# Mutating a minibinder against a bacterial DUF1440 domain-containing protein

The binder covers a mostly helical surface of the target, a bacterial DUF1440 domain-containing protein. This surface mixes aromatic side chains with arginines, glutamines and acidic residues, and includes a glycine-rich loop.

Target sequence: MATRVRTRDGVGRDLLKGAVAGAVATFVMGKITTYMYQHEDRQARMEEDQARGGRSAYETAAEKAASAAGTSIDRQQREQAGAAIHWALGIGAGAAYAVLRRRFHLFGSTAGTAFGTAFWAFLDEGLVPALGLTPGPRAFPWQAHARGFVGHLTFGTVTDGTLRLLDRIA

Starting minibinder, 86 residues: MAFENVDREELERLADKSMNAIMADKYITGGRLSPEEVRAFREFYDVMRDKYGLTPEEMLEYTREYFGYFLHDRFEDFLDELEAAQ

Computed backbone of the complex, before any changes:
């Protein structure tokens, strides 16, 4: 019987543990960012909403993919696809972190904060606007950027904490 | 001059109740209204209808003008469900 004293799992177990941790982190991040949004200045919330046209970047991605496939989707389909993309990214990022934390000292030594910061900077402030999934960063109030950053720090730290717990019990 | 008899602060407080879980629940439910959203929108709808005499069309015009796309679209979903239940 394999013992829990091993210092390192195989890649398959890391990926599974990371997927679970990413799902937990996605849920917790959602609660934290919703709390922040609810306590933001109303004018900032309206500026953000108008900049997005009422769509998340994930919903815009779903619409662009449908258009590229020669089809269209209604608002319900867009929202369902956006939710699926959101969860897939969180689960995938968690799985990636589980492998990366063992290979790169920076990720493994910062309790998920370096990873969360890199994820936020690369995805939300870089790739998403570069693909036209949101307007450029200047279109958003500072509160939206702050919420995104705190949310991704939350994601990174919760992913790491959940993985450390899973390493102890599985 | 439209909506000059509406107490905007009152409607803003009612609309804020509807925002409670919207961001998180939207991604979890895939666009379905949560029970909390339905309850808050029911209160919002009842006040606009009973106190201010607004028609559903006027309610949607008001939300579009004063509350933005996200709230307007979710409230429209509420009105559609309400109409379907009649």
């Amino acid at each position: 019987m394999a013992t829990r004293v091993r210092t390192r799992d195989g890649v398959g177990r890391d990926l599974l543990k990371g997927a679970v941790a990413g799902a937990v982190a996605t849920f917790v991040m959602g609660k934290i960012t919703t709390y922040m949004y609810q306590h933001e200045d109303r004018q900032a919330r309206m500026e953000e909403d108008q900049a997005r046209g009422g769509r998340s970047a994930y919903e815009t991605a779903a619409e662009k993919a449908a258009s590229a496939a020669g089809t269209s989707i209604d608002r319900q389909q867009r929202e369902q696809a956006g939710a699926a993309i959101h969860w897939a990214l969180g689960i995938g990022a968690g799985a990636a972190y589980a492998v990366l934390r063992r290979r790169f000292h920076l990720f493994g030594s910062t309790a998920g904060t370096a990873f969360g910061t890199a994820f936020w900077a690369f995805l939300d402030e870089g790739l998403v606007p570069a693909l036209g999934l949101t307007p450029g960063p200047r279109a958003f109030p500072w509160q939206a950027h702050a919420r995104g950053f705190v949310g991704h720090l939350t994601f990174g730290t919760v992913t790491d904490g959940t993985l450390r717990l899973l390493d102890r019990i599985a | 001059m439209a909506f000059e008899n509406v107490d905007r602060e009152e409607l803003e407080r009612l609309a804020d109740k509807s925002m409670n879980a919207i961001m998180a629940d939207k991604y979890i439910t895939g666009g379905r209204l949560s029970p909390e959203e339905v309850r808050a929108f029911r209160e919002f709808y009842d006040v606009m209808r009973d106190k201010y005499g607004l028609t559903p069309e006027e309610m949607l015009e008001y939300t579009r003008e004063y509350f933005g796309y996200f709230l307007h679209d979710r409230f429209e979903d509420f009105l559609d469900e309400l109409e379907a239940a009649q």

Every structure and binding outcome here comes from computation, not experiment. Each step mutates the reference, the best design so far. Mutations always belong to the binder.

## Step 1: Met19Arg/Arg74Val/Asp77Glu

Met19 in helix 1 rests against target Tyr37. In helix 4, Arg74 has no steady partner, while Asp77 pairs with target Arg75. The variant underperforms in silico, and no reliable pose emerges. Placing a charge at a hydrophobic contact may hurt, but the three effects cannot be separated.

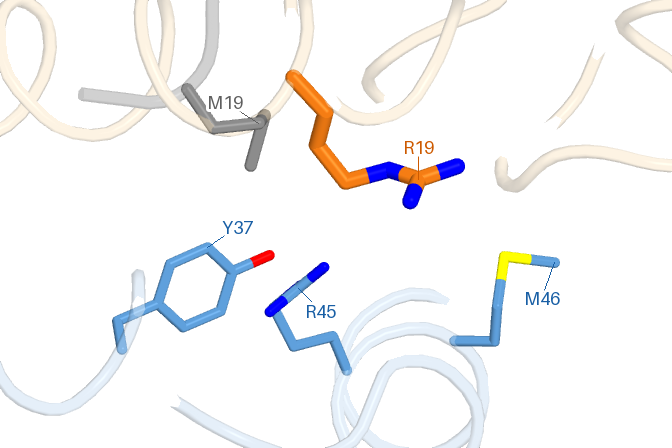
Met19Arg, with the old side chain gray, the new one orange, and target Tyr37, Arg45 and Met46 blue. Each close-up shows one of several predicted models, with close polar atoms joined by dashes; the description keeps to bonds found in a majority of the models.

## Step 2: Asn20Phe/Ala21Glu/Asp77Leu

In helix 1, Asn20 makes a backbone hydrogen bond with target Gln38, and Ala21 grazes target Thr34 and Gln38; Asp77 bridges to target Arg75. The calculation disfavors this combination and cannot place it confidently. Making two polar interface residues hydrophobic is one possible cause.

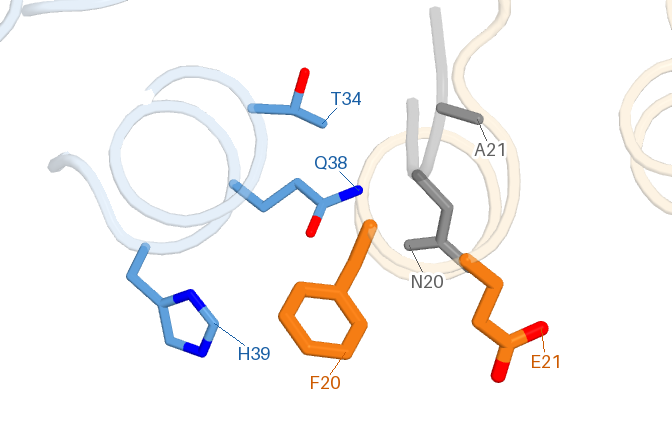
Asn20Phe/Ala21Glu, overlaid on the earlier pose, with target Thr34, Gln38 and His39.

## Step 3: Glu12Asp/Ile28Leu/Tyr69Asn

Glu12 in helix 1 pairs with target Arg42, and loop residue Ile28 contacts target Phe27 and Trp87. Tyr69 in helix 4 covers target Gln50, Gly53 and Gly54, with a backbone hydrogen bond to Asp49. Together the mutations are predicted to destabilize the complex. The pose is uncertain, so poorer packing is only a guess.

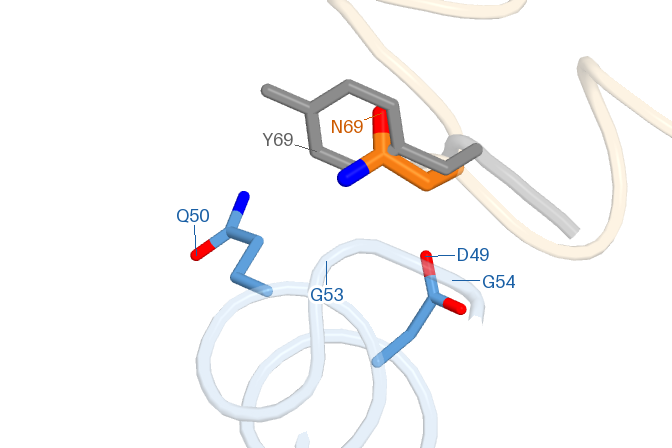
Tyr69Asn with target Asp49, Gln50, Gly53 and Gly54.

## Step 4: Ala21Asn

Ala21 only brushes target Thr34 and Gln38. The calculation is essentially indifferent, and the starting design remains the reference. Asn21 still just grazes Gln38, suggesting a peripheral position, while binder Ile28 loses contact with target Trp87.

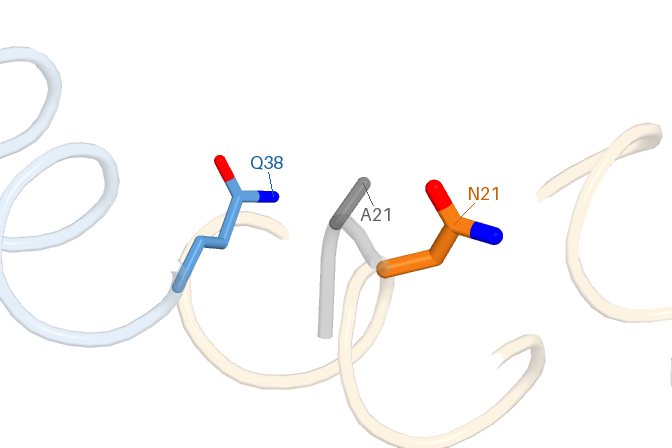
Ala21Asn near target Gln38, with the old binder overlaid on the new pose.

## Step 5: Glu12Arg/Phe67Leu/Phe70Ala

Glu12 forms a salt bridge with target Arg42, Phe67 in helix 3 skims target Arg42 and Met46, and Phe70 in helix 4 has a backbone hydrogen bond with target Asp49. This variant outperforms in silico and becomes the reference.

Ala70 keeps the backbone bond, Leu67 skims Met46, and Arg12 lies against the like-charged Arg42. Among other shifts, binder Asp73 gains a salt bridge with target Arg78. Removing aromatic bulk may help the binder settle, although no single mutation can be credited.

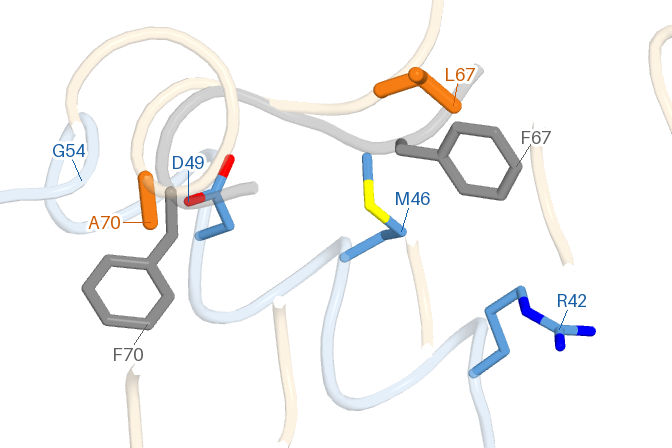
Phe67Leu/Phe70Ala with target Arg42, Met46, Asp49 and Gly54.

## Step 6: Arg12Glu

Arg12, which touches target Arg42, reverts to glutamate. This is predicted to stabilize the complex greatly, and the new reference carries just Phe67Leu/Phe70Ala. The Arg42 salt bridge returns, and binder Asp73 gains one with target Arg75. Attraction replaces repulsion, suggesting that step 5 succeeds despite its arginine.

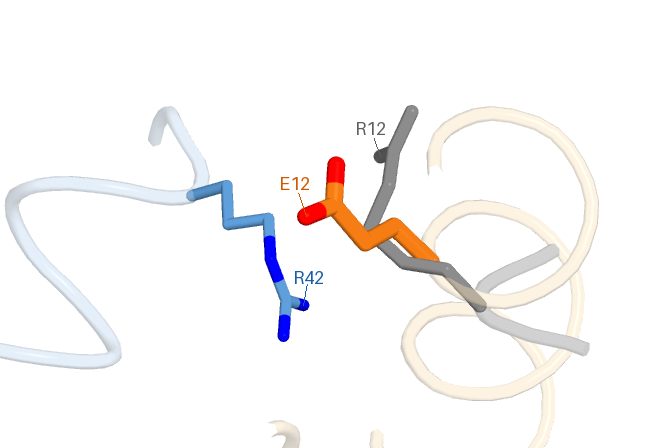
Arg12Glu with target Arg42.

## Step 7: Gly68Lys

Gly68, in the loop before helix 4, lightly contacts target Met46 and Asp49. Lysine is strongly disfavored by the calculation, which finds no dependable pose. The turn may need glycine's small size or unusual backbone freedom.

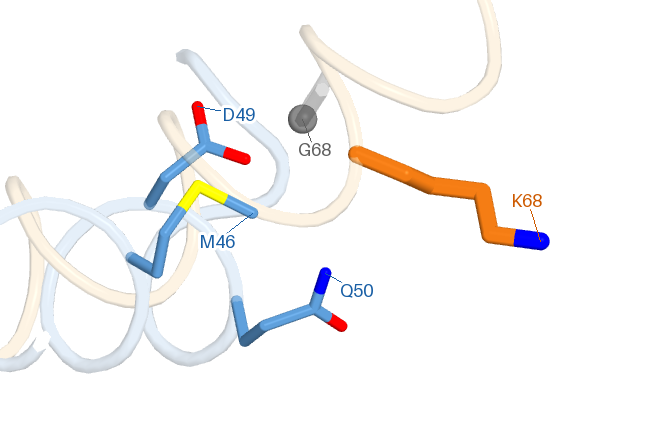
Gly68Lys, overlaid on the earlier pose, with target Met46, Asp49 and Gln50.

## Step 8: Asp77Asn

Asp77 pairs with target Arg75 but also lies near the negative target Glu79. Predicted stability hardly changes, so the reference stays. Asn77 rests against Arg75, and binder Asp80 picks up a salt bridge with that arginine, perhaps compensating.

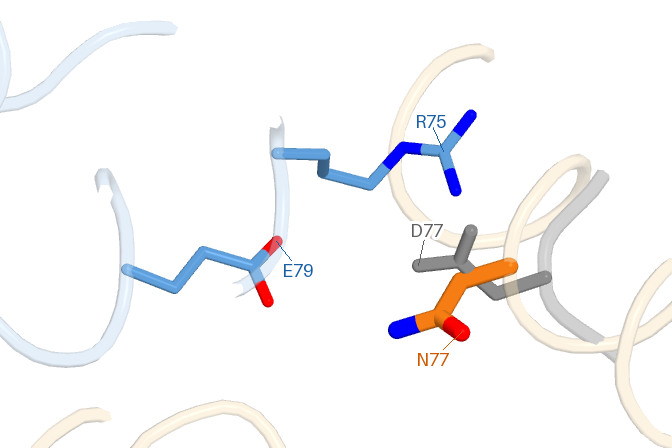
Asp77Asn with target Arg75 and Glu79.

## Step 9: Met19Tyr

Met19 lies against target Tyr37. With tyrosine, the design underperforms by a wide margin in silico. The ring merely grazes target Tyr37, Arg45 and Met46, and binder Glu12 loses its salt bridge. Flexible methionine probably fits where a rigid ring cannot.

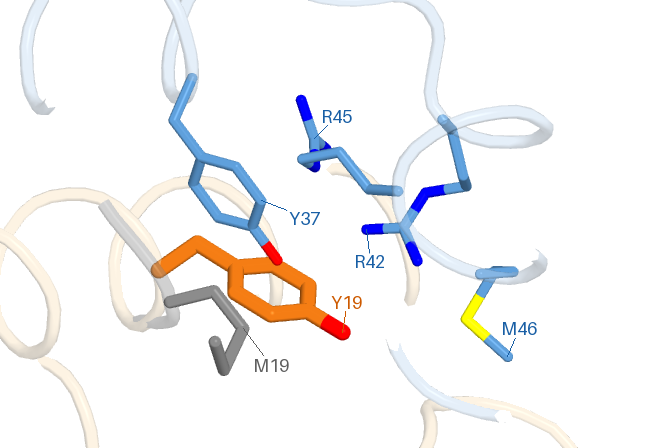
Met19Tyr with target Tyr37, Arg42, Arg45 and Met46.

## Step 10: Ala24Tyr

Ala24 in helix 1 sits just within reach of target Thr34 and Gln38. The mutation is predicted to destabilize the complex severely. Tyr24 presses against Thr34, but backbone hydrogen bonds vanish between binder Met23 and target Thr34, and between binder Asp73 and target Arg75. The added bulk may lever the binder out of position.

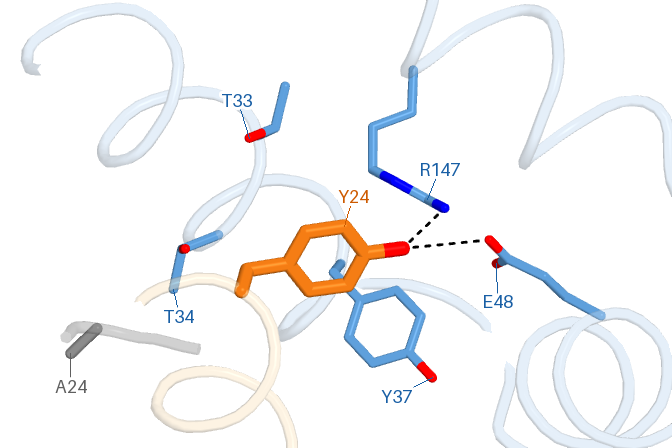
Ala24Tyr with target Thr33, Thr34, Tyr37, Glu48 and Arg147, the old binder overlaid on the new pose.

## Step 11: Gly30Phe

Binder loop residue Gly30 has only a glancing contact with target Gln80. Phenylalanine is favored by the calculation and joins the reference. Its ring lies across target Gln80, Ala83, Ala84 and Trp87, likely burying hydrophobic surface that glycine leaves exposed.

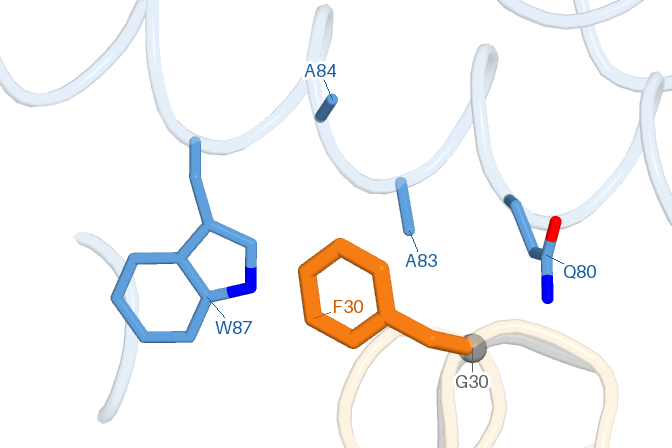
Gly30Phe with target Gln80, Ala83, Ala84 and Trp87.

## Step 12: Asn20Asp/Lys26Arg/Val38Lys

Asn20 now hydrogen-bonds with target Gln38 and Arg45, loop residue Lys26 brushes target Ser56, and Val38 in helix 2 has no lasting target contact. The trio underperforms markedly in silico. Arg26 pairs with target Glu59 and Lys38 finds no steady partner, while Asp20 loses both hydrogen bonds, a plausible but unisolated cause.

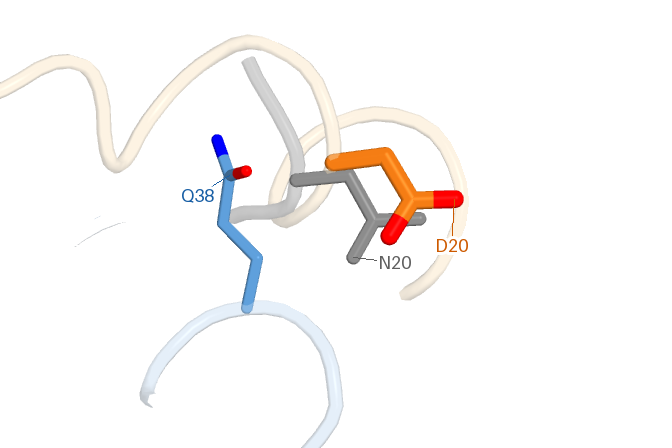
Asn20Asp near target Gln38, with the old binder overlaid on the new pose.

## Step 13: Tyr66Gln

Tyr66 in helix 3 skirts target Arg42 and Met46. Glutamine is predicted to destabilize the complex. It retains a faint contact with Met46, and the contacts do not explain the result.

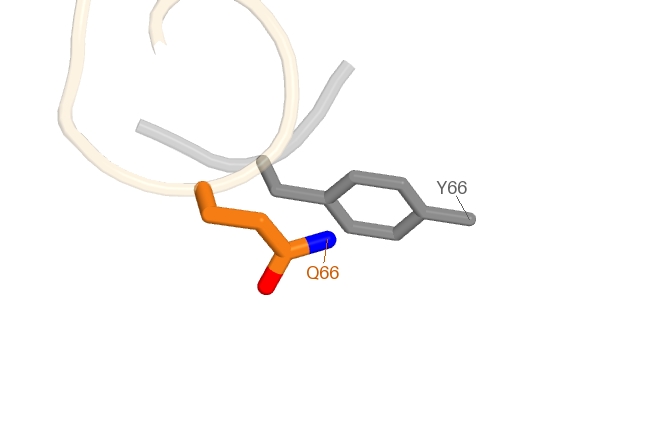
Tyr66Gln, with no target residue close enough to be drawn.

## Step 14: Asp16Gln/Asn20Glu/Tyr69Ser

Asp16 in helix 1 pairs with target Arg42, Asn20 bonds with target Gln38 and Arg45, and Tyr69 covers target Asp49, Gln50 and Gly53. The calculation heavily disfavors this set. Gln16 trades its salt bridge for packing against Arg42 and a hydrogen bond to Arg45, while Glu20 and Ser69 scarcely reach the target. Several losses probably add up.

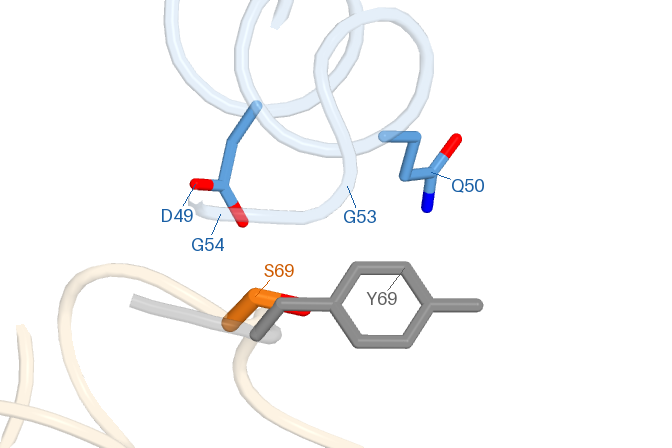
Tyr69Ser with target Asp49, Gln50, Gly53 and Gly54.

## Step 15: Tyr27Val

Loop residue Tyr27 nestles among target Tyr58, Ala83 and His86, with a backbone hydrogen bond to Trp87. Valine is predicted to destabilize the complex substantially. It keeps that bond and touches His86 and Trp87, but loses Tyr58 and Ala83, suggesting that tyrosine's reach matters.

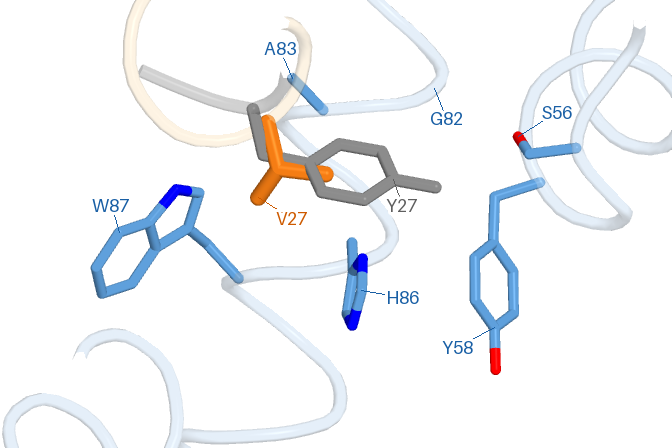
Tyr27Val with target Ser56, Tyr58, Gly82, Ala83, His86 and Trp87.

## Step 16: Asp73Pro

Asp73 in helix 4 engages target Arg75 through packing, a salt bridge and a backbone hydrogen bond. In silico, proline underperforms badly, leaving no trustworthy pose. It removes the charge and, lacking a backbone amide hydrogen, may distort the helix.

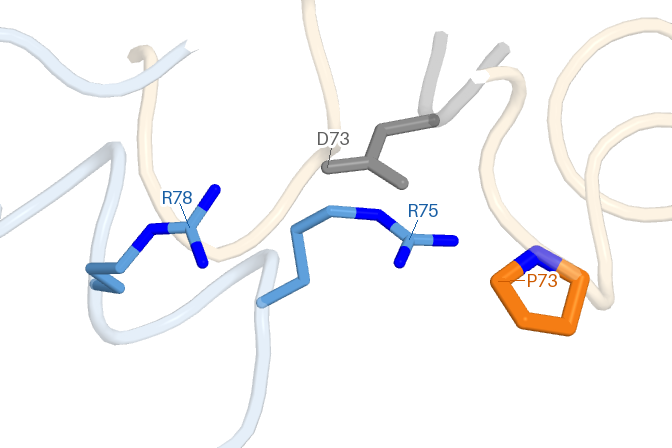
Asp73Pro, overlaid on the earlier pose, with target Arg75 and Arg78.

## Step 17: Tyr27Phe

Tyr27, still against target Tyr58, Ala83 and His86, gives up its hydroxyl. The change is strongly disfavored by the calculation. The new ring contacts target Gly30, Ala83, His86 and Trp87 but no longer packs with Tyr58, and binder Asn20 loses its bond to target Arg45. The hydroxyl, which bonds with target Ser56 in the starting model, may help orient the ring.

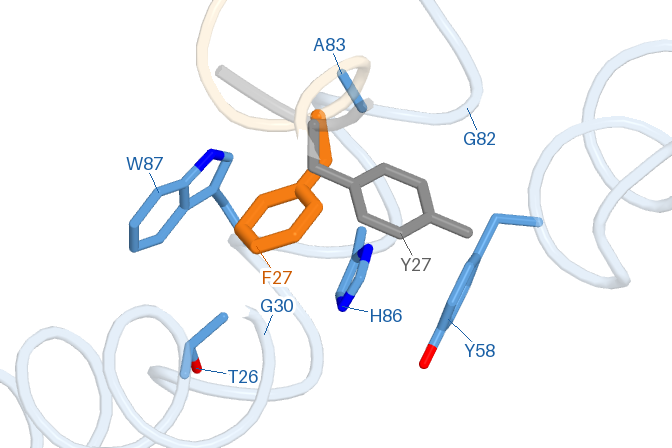
Tyr27Phe with target Thr26, Gly30, Tyr58, Gly82, Ala83, His86 and Trp87.

## The resulting design

The best design overall comes from step 11 and carries Gly30Phe/Phe67Leu/Phe70Ala. It far outperforms the start in silico, and its interface is confidently predicted.

Final sequence: MAFENVDREELERLADKSMNAIMADKYITFGRLSPEEVRAFREFYDVMRDKYGLTPEEMLEYTREYLGYALHDRFEDFLDELEAAQ

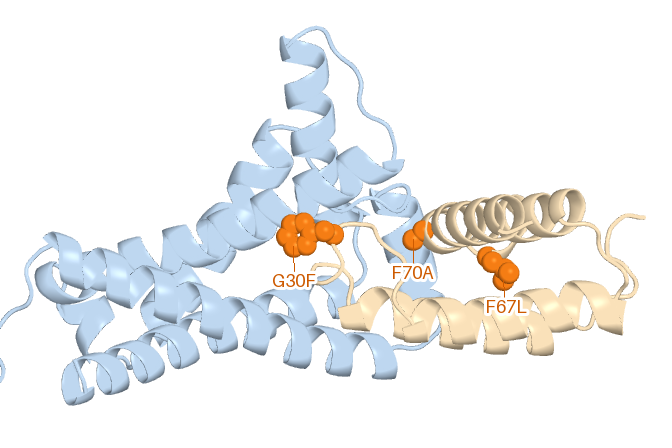
The final complex, with the target pale blue, the binder pale orange and side chains that differ from the start as orange spheres.

## What this target wants from a binder

The predictions favor acidic side chains facing the target's arginines: binder Glu12 and Asp16 at Arg42, and binder Asp73, Glu76 and Asp77 around Arg75. Position 12 gives the cleanest evidence, whereas position 77 tolerates a neutral amide.

They also favor aromatic loop residues against the target helix bearing Ala83 and Trp87, namely tyrosine at binder position 27 and phenylalanine at 30. Elsewhere, the modelled interface relies on flexible Met19 against target Tyr37, the hydrogen bonds of Asn20, and Tyr69 beside the target's glycine-rich loop, although the last two are only mutated in combinations. Smaller side chains at binder positions 67 and 70 are favored as a pair.

On the binder, the calculations argue against positive charge at 12, bulky rings at 19 or 24, glutamine at 66, lysine at 68, proline at 73, and trimming Tyr27, even by a single hydroxyl.